Engineer: What surface does this nanobody cover on its target, a bacterial four helix bundle protein?

The target is: MNNKEFAKQLEVRTRLFGISVIKLSATLPNTIEGKVIRNQITKSGTSIGANYREANRSRSKKDFKNKIKISESEASETEYWLEIINDLNWVESKQLNTIIKEAKELLALFTSIANKL

The starting nanobody is: EVQLVESGGGVVQPGRSLRLSCAASGFTISSSFMHWVRQAPGKGLEWIGYIAKDGSTLYNPSLKSLVTISRDDSTNTLYLQMNSLRAEDTAIYYCAKDNDDYNSFFDYGFNFYWGKGTLVTVSS

This is the structural model for those sequences.
């Protein structure tokens, strides 16, 4: 295993997570409150991977740390929106639990990267 | 030269426990963050957790109740204790040394030294 392969796999994983969030958001209620949550979670859920990809192309340790902290924050925000969706019973628990599990794992991973910087 | 050699893999029955070892040479294990990472067949890498320089740990929350990371500074060895093993825990398990000299960091976004891995197969 090498670092380039690890980084590429994480970029793919975060992109696929963003796609799963988009698909979930499309199933939310077509109400004012549903549209607000749809917009928020789509932004935060896709930003995790976008910022991680940028972090891997940074030219300084400070810029890398800043981008990692953003991915961490976006993962935390995405988990929050998923918990709200769950508490409102807008989506079947089985489907939602898979996405929540992935959000928690991504948050822990980005926290682990940020803590050593 | 930094070297990491994992051992303790093999075939185990579901529900059993297994402890993996990672013998480190070329550095003092307590001077670095040390990680465990696994890769199941046909899957991507899954981060398990780390032990920090001060001995504190952080785990993948999906695995936190099933794993414990420890080290023995006197033998320069990292450990992964896994309990209640399931078929989905079948994977190659890697230990990794985090390199906190980030001057070479900018090529990849990660700066690990990786072990060769040890295979764990959970099968009845």
């Amino acid at each position: 295993m090498n670092n380039k392969e690890f980084a590429k796999q994480l970029e793919v994983r975060t992109r696929l997570f963003g796609i799963s969030v988009i698909k979930l958001s499309a199933t939310l209620p077509n109400t004012i409150e549903g549209k607000v949550i749809r917009n928020q979670i789509t932004k935060s859920g896709t930003s995790i991977g976008a910022n991680y990809r940028e972090a891997n192309r940074s030219r300084s340790k400070k810029d890398f740390k800043n981008k990692i902290k953003i991915s961490e924050s976006e993962a935390s925000e995405t988990e929050y929106w998923l918990e709200i969706i769950n508490d409102l019973n807008w989506v079947e628990s089985k489907q939602l639990n898979t996405i929540i599990k992935e959000a928690k794992e991504l948050l822990a991973l980005f926290t682990s990267i940020a803590n050593k910087l | 030269e930094v070297q990491l050699v994992e051992s303790g893999g093999g075939v185990v029955q579901p529900g059993r426990s297994l402890r993996l070892s990672c013998a480190a040479s070329g550095f003092t294990i307590s001077s670095s963050f040390m990680h465990w990472v696994r890769q199941a067949p046909g899957k991507g890498l899954e981060w398990i957790g780390y032990i920090a320089k001060d001995g504190s740990t952080l785990y993948n929350p999906s695995l936190k109740s099933l794993v414990t990371i420890s080290r023995d500074d006197s033998t320069n060895t990292l450990y992964l204790q896994m309990n209640s093993l399931r078929a989905e825990d079948t994977a190659i398990y890697y230990c990794a040394k985090d390199n906190d000299d980030y001057n070479s960091f900018f090529d990849y976004g990660f700066n690990f030294y990786w072990g060769k891995g040890t295979l764990v197969t959970v099968s009845s």

Analyst: Mainly the target's first and last helices, where hydrophobic Phe6, Leu10, Leu109 and Ile113 lie among polar residues such as Asn3, Ser112 and Lys116. The structures and every change in binding are computed, not measured.

Engineer: Does the binder substitution Leu58Ile improve on the start?

Analyst: No, predicted binding declines. Framework Leu58 rests against target Thr111 and Ser112, and the mutant has no reliable pose. Branching nearer the backbone may fit there less well.

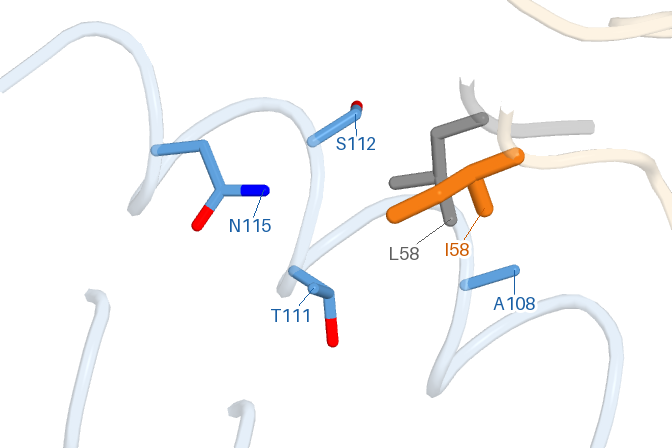
Leu58Ile near target Thr111 and Ser112, with the old side chain gray, the new one orange and target residues blue. The close-ups each come from a single predicted structure, whose polar contacts are dashed; the text goes by what most predictions agree on, which may be fewer bonds.

Engineer: Where does Leu58Gly with Tyr102Phe stand?

Analyst: Far behind the start in the predictions, with no dependable pose. Glycine removes the side chain covering target Thr111 and Ser112, while CDR3 residue 102, previously against target Lys61, loses its hydroxyl. Either could matter.

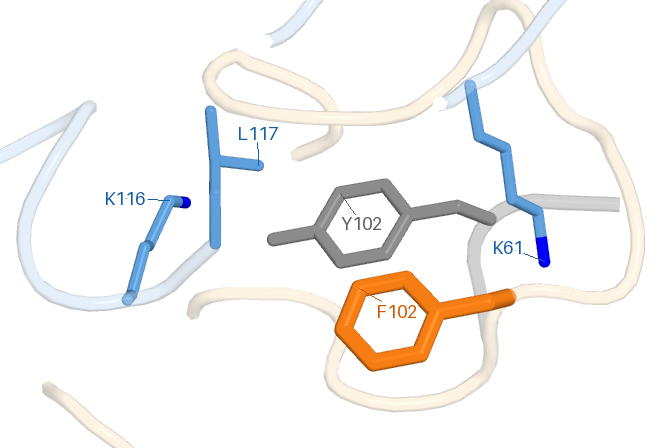
Tyr102Phe beside target Lys61, Lys116 and Leu117.

Engineer: How does Phe33Glu with Phe110Trp fare?

Analyst: Far worse, as modelled, and its placement is uncertain. Binder Phe33 lies against target Lys116, and binder Phe110 nestles among target Phe6, Ala7, Leu10 and Ile113. Glutamate gives up an aromatic face, and tryptophan may overfill that hydrophobic patch.

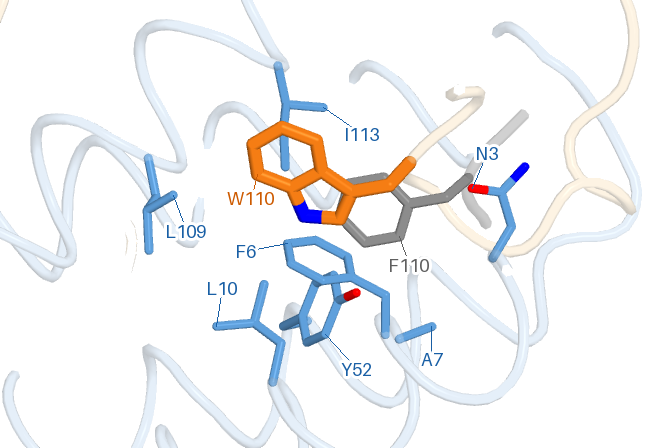
Phe110Trp among target Phe6, Ala7, Leu10 and Ile113.

Engineer: True or false: Tyr102Arg, Tyr108Phe and Phe112Val together change binding very little.

Analyst: False; predicted binding deteriorates sharply, leaving no trustworthy pose. The original residues touch target Lys61, Lys4 and Phe6, respectively. Arginine might repel Lys61, and valine might fall short of Phe6.

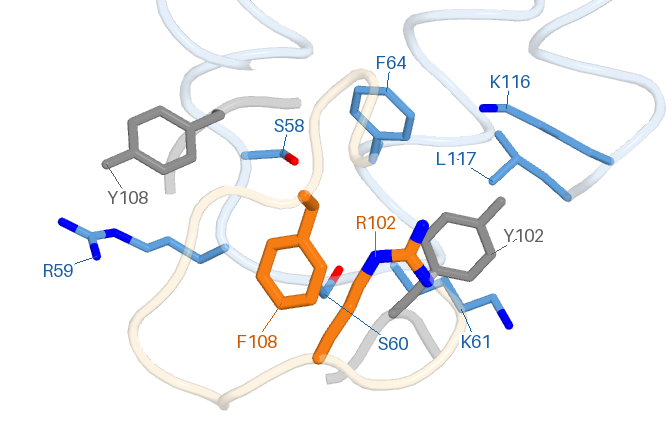
Tyr108Phe and Tyr102Arg laid onto the earlier pose, near target Ser60, Lys61 and Phe64.

Engineer: Any penalty from Phe33Tyr, Phe105Pro and Phe106Tyr?

Analyst: None; it's a predicted bonus, and this becomes the running best. Binder Tyr33 keeps the contact with target Lys116, position 105 has no steady partner before or after, and 106 leaves target Ser60 and Lys61. These contacts don't explain the gain.

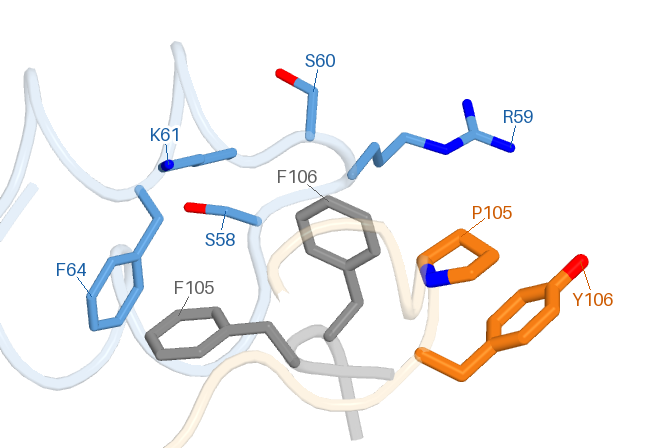
Phe106Tyr and Phe105Pro with target Ser60, Lys61 and Phe64.

Engineer: Does adding Tyr108His and Asn111Asp improve on that?

Analyst: No, computed binding falls. Binder residue 108 trades target Ser60 for Asn56, while 111 still only grazes target Asn3. The smaller ring or the new charge could be responsible.

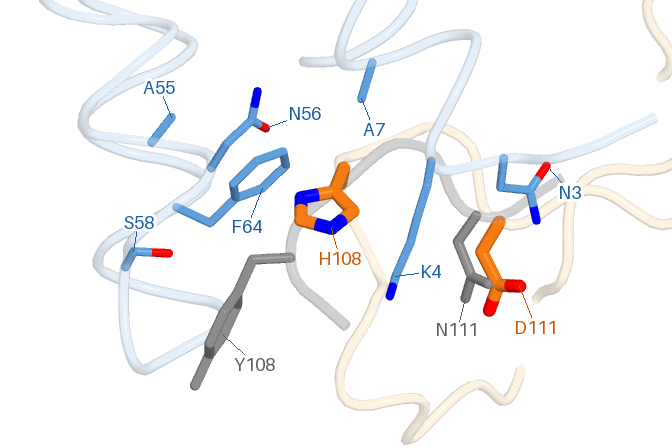
Tyr108His and Asn111Asp near target Asn3 and Asn56.

Engineer: Where does Asn99Tyr with Phe112Asn stand against the running best?

Analyst: Far behind, by prediction. Binder Tyr99 just brushes target Asn3. Binder Asn112 hydrogen bonds to that residue but loses the packing against target Phe6, and framework contacts rearrange. A polar contact may be a poor replacement for two rings meeting.

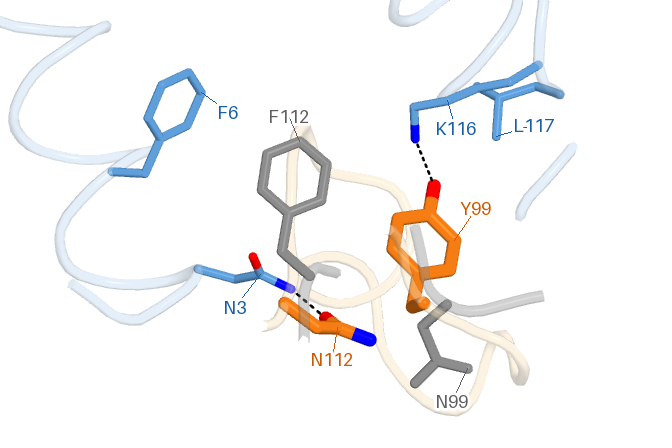
Phe112Asn and Asn99Tyr with target Asn3, Phe6 and Lys116.

Engineer: How do Tyr33Trp, Gly109Tyr and Phe112Ser fare together?

Analyst: Much worse in the model, with no credible pose. Serine removes the ring facing target Phe6, tryptophan adds bulk beside target Lys116, and tyrosine may not fit where glycine skims target Ala7, Asn56 and Phe64.

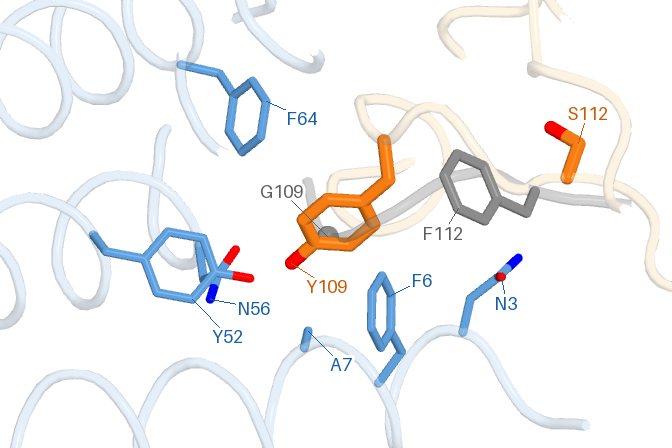
Gly109Tyr and Phe112Ser laid onto the earlier pose, near target Phe6, Asn56 and Phe64.

Engineer: True or false: Tyr33Asn, Leu58Val and Tyr102Ser make little difference.

Analyst: False; expected binding drops steeply, and the pose is unresolved. All three shrink side chains that touch the target, at Lys116, Thr111 and Ser112, and Lys61, so lost packing is a plausible cause.

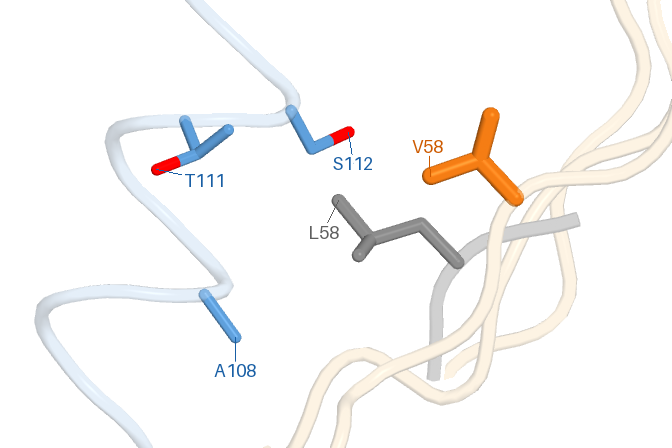
Leu58Val beside target Ala108, Thr111 and Ser112.

Engineer: Any penalty from Tyr108Gln, Gly109Leu and Asn111His?

Analyst: Yes, a large predicted one, with no reliable placement. The binder loses the ring against target Ser60 and gains bulk at two positions that hardly touch the target, which might disturb CDR3's shape.

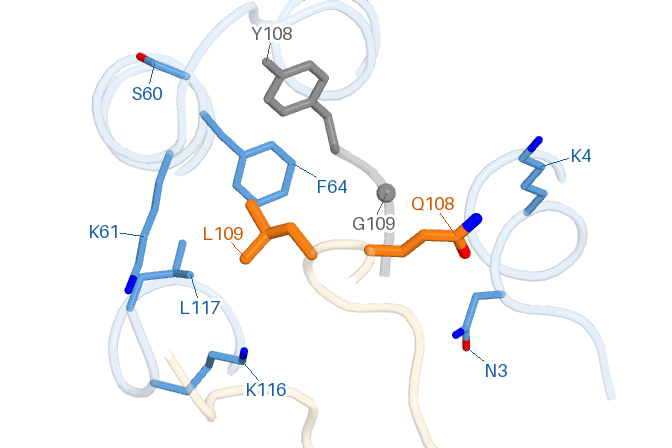
Tyr108Gln and Gly109Leu laid onto the earlier pose, near target Ser60, Phe64 and Lys116.

Engineer: Does Tyr108Glu with Phe112Tyr improve binding?

Analyst: No, predicted binding declines greatly, and no clear pose emerges. A carboxylate replaces the ring at target Ser60, while the ring at target Phe6 gains a hydroxyl. This mutant alone cannot separate their effects.

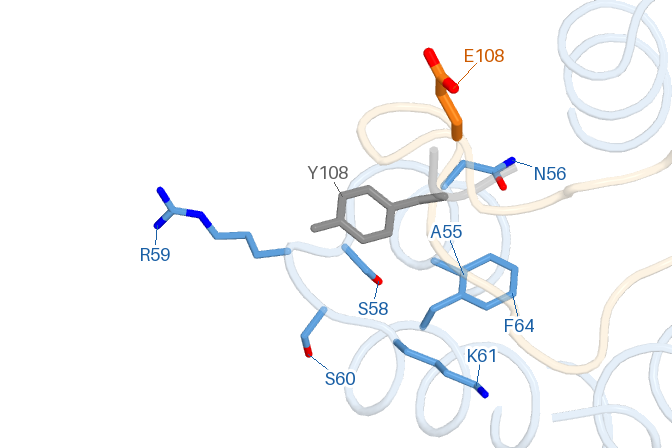
Tyr108Glu laid onto the earlier pose, near target Ser60, Lys61 and Phe64.

Engineer: Where does Asp98Ser with Gly109Arg stand?

Analyst: Far behind the running best, as computed. Serine loses the salt bridge to target Lys116. Arginine reaches target Phe64, but the pose shifts and binder Tyr33 also leaves Lys116. Both the lost charge pair and the added bulk are suspects.

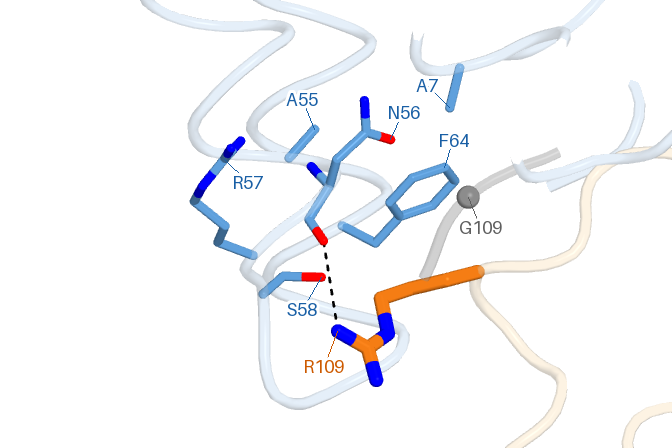
Gly109Arg near target Ala7, Asn56 and Phe64.

Engineer: How does Phe112Tyr fare alone?

Analyst: It is predicted to fare better, and becomes the running best. Tyrosine keeps the packing against target Phe6 and the backbone hydrogen bond to target Asn3, and binder Phe110 gains its own backbone bond to Asn3. That points to Tyr108Glu as the likely problem in the earlier pair.

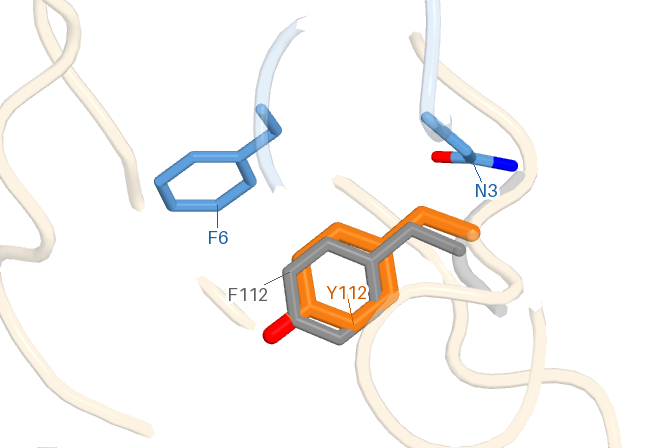
Phe112Tyr beside target Asn3 and Phe6.

Engineer: True or false: adding Gly109Asp changes little.

Analyst: False; modelled binding deteriorates badly, without a dependable pose. In the running best, binder Gly109 makes a backbone hydrogen bond to target Lys116. Even near that lysine, aspartate may be too large or too costly to bury.

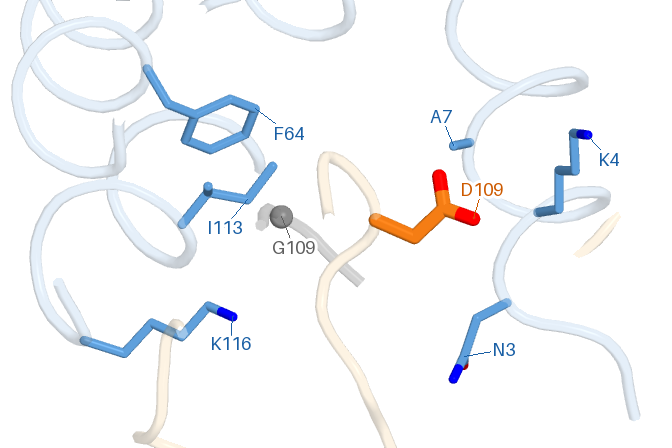
Gly109Asp laid onto the earlier pose, near target Phe64, Ile113 and Lys116.

Engineer: Any penalty from Asp107Glu with Gly109Ala?

Analyst: None; predicted binding improves, and both join the running best. Binder residue 109 exchanges its bond to target Lys116 for packing against target Ile113, and binder Ser62 picks up target Lys101. Neither acid at 107 has a steady partner. A methyl may fill a small hydrophobic space, though neither substitution appears alone.

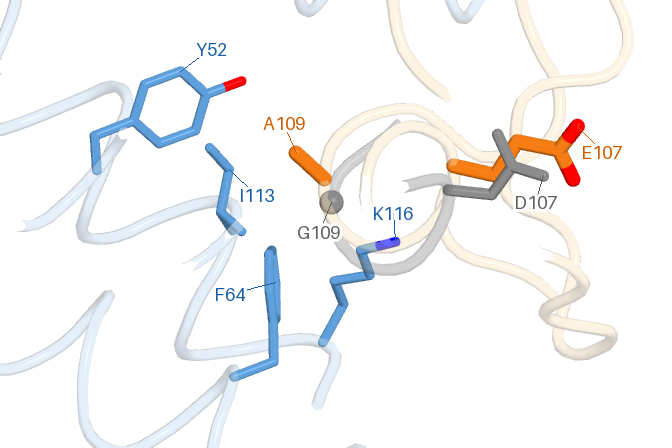
Gly109Ala and Asp107Glu with target Phe64, Ile113 and Lys116.

Engineer: Does Tyr33Asp improve on that?

Analyst: No, computed binding falls sharply. Aspartate gains a salt bridge to target Lys116, but the pose shifts, and binder Tyr50 loses its hydrogen bond to target Asn115, among other changes. The ring seems to hold the arrangement better than a charge does.

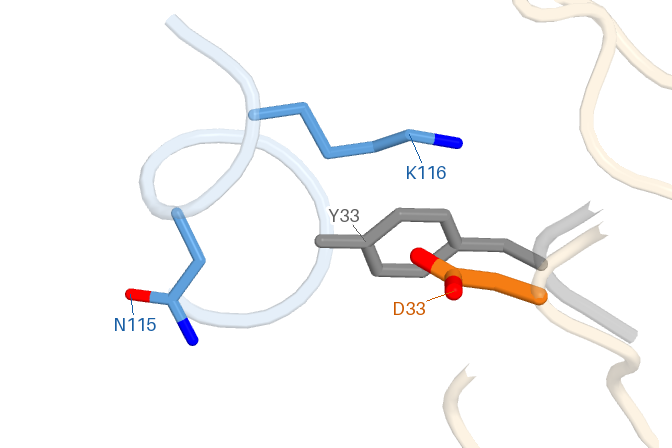
Tyr33Asp beside target Asn115 and Lys116.

Engineer: Which design is best overall?

Analyst: The one carrying Phe33Tyr, Phe105Pro, Phe106Tyr, Asp107Glu, Gly109Ala and Phe112Tyr. It is predicted to bind far better than the start, with a confidently modelled interface.

Its sequence is: EVQLVESGGGVVQPGRSLRLSCAASGFTISSSYMHWVRQAPGKGLEWIGYIAKDGSTLYNPSLKSLVTISRDDSTNTLYLQMNSLRAEDTAIYYCAKDNDDYNSPYEYAFNYYWGKGTLVTVSS

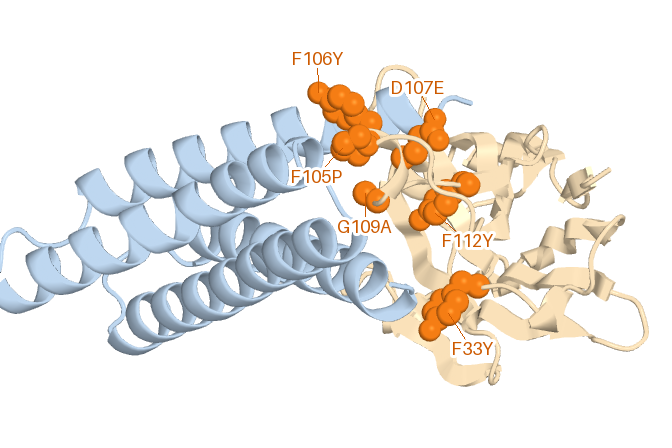
The whole final complex, with the target pale blue, the binder pale orange and side chains that differ from the start as orange spheres.

Engineer: What does this target want from a binder?

Analyst: The predictions favor rings over its hydrophobic patch: binder Phe110 against target Phe6, Leu10, Leu109 and Ile113, and binder Tyr112 against Phe6, both with backbone bonds to target Asn3. Binder position 109 suits something small, such as alanine. Around target Lys116, they favor binder Tyr33 for packing and Asp98 for charge, with binder Tyr102 and Tyr108 also reaching target Lys61.

In the framework, leucine is preferred at 58. Binder Leu45, Trp47, Tyr50 and Trp114 add helix contacts, though no mutant probes them.

The predictions argue against acids at 33 and 109, and probably 108. With less certainty, since those substitutions come in groups, they also disfavor bulk at 109 or extra bulk at 110, and losing the ring at 102 or 112.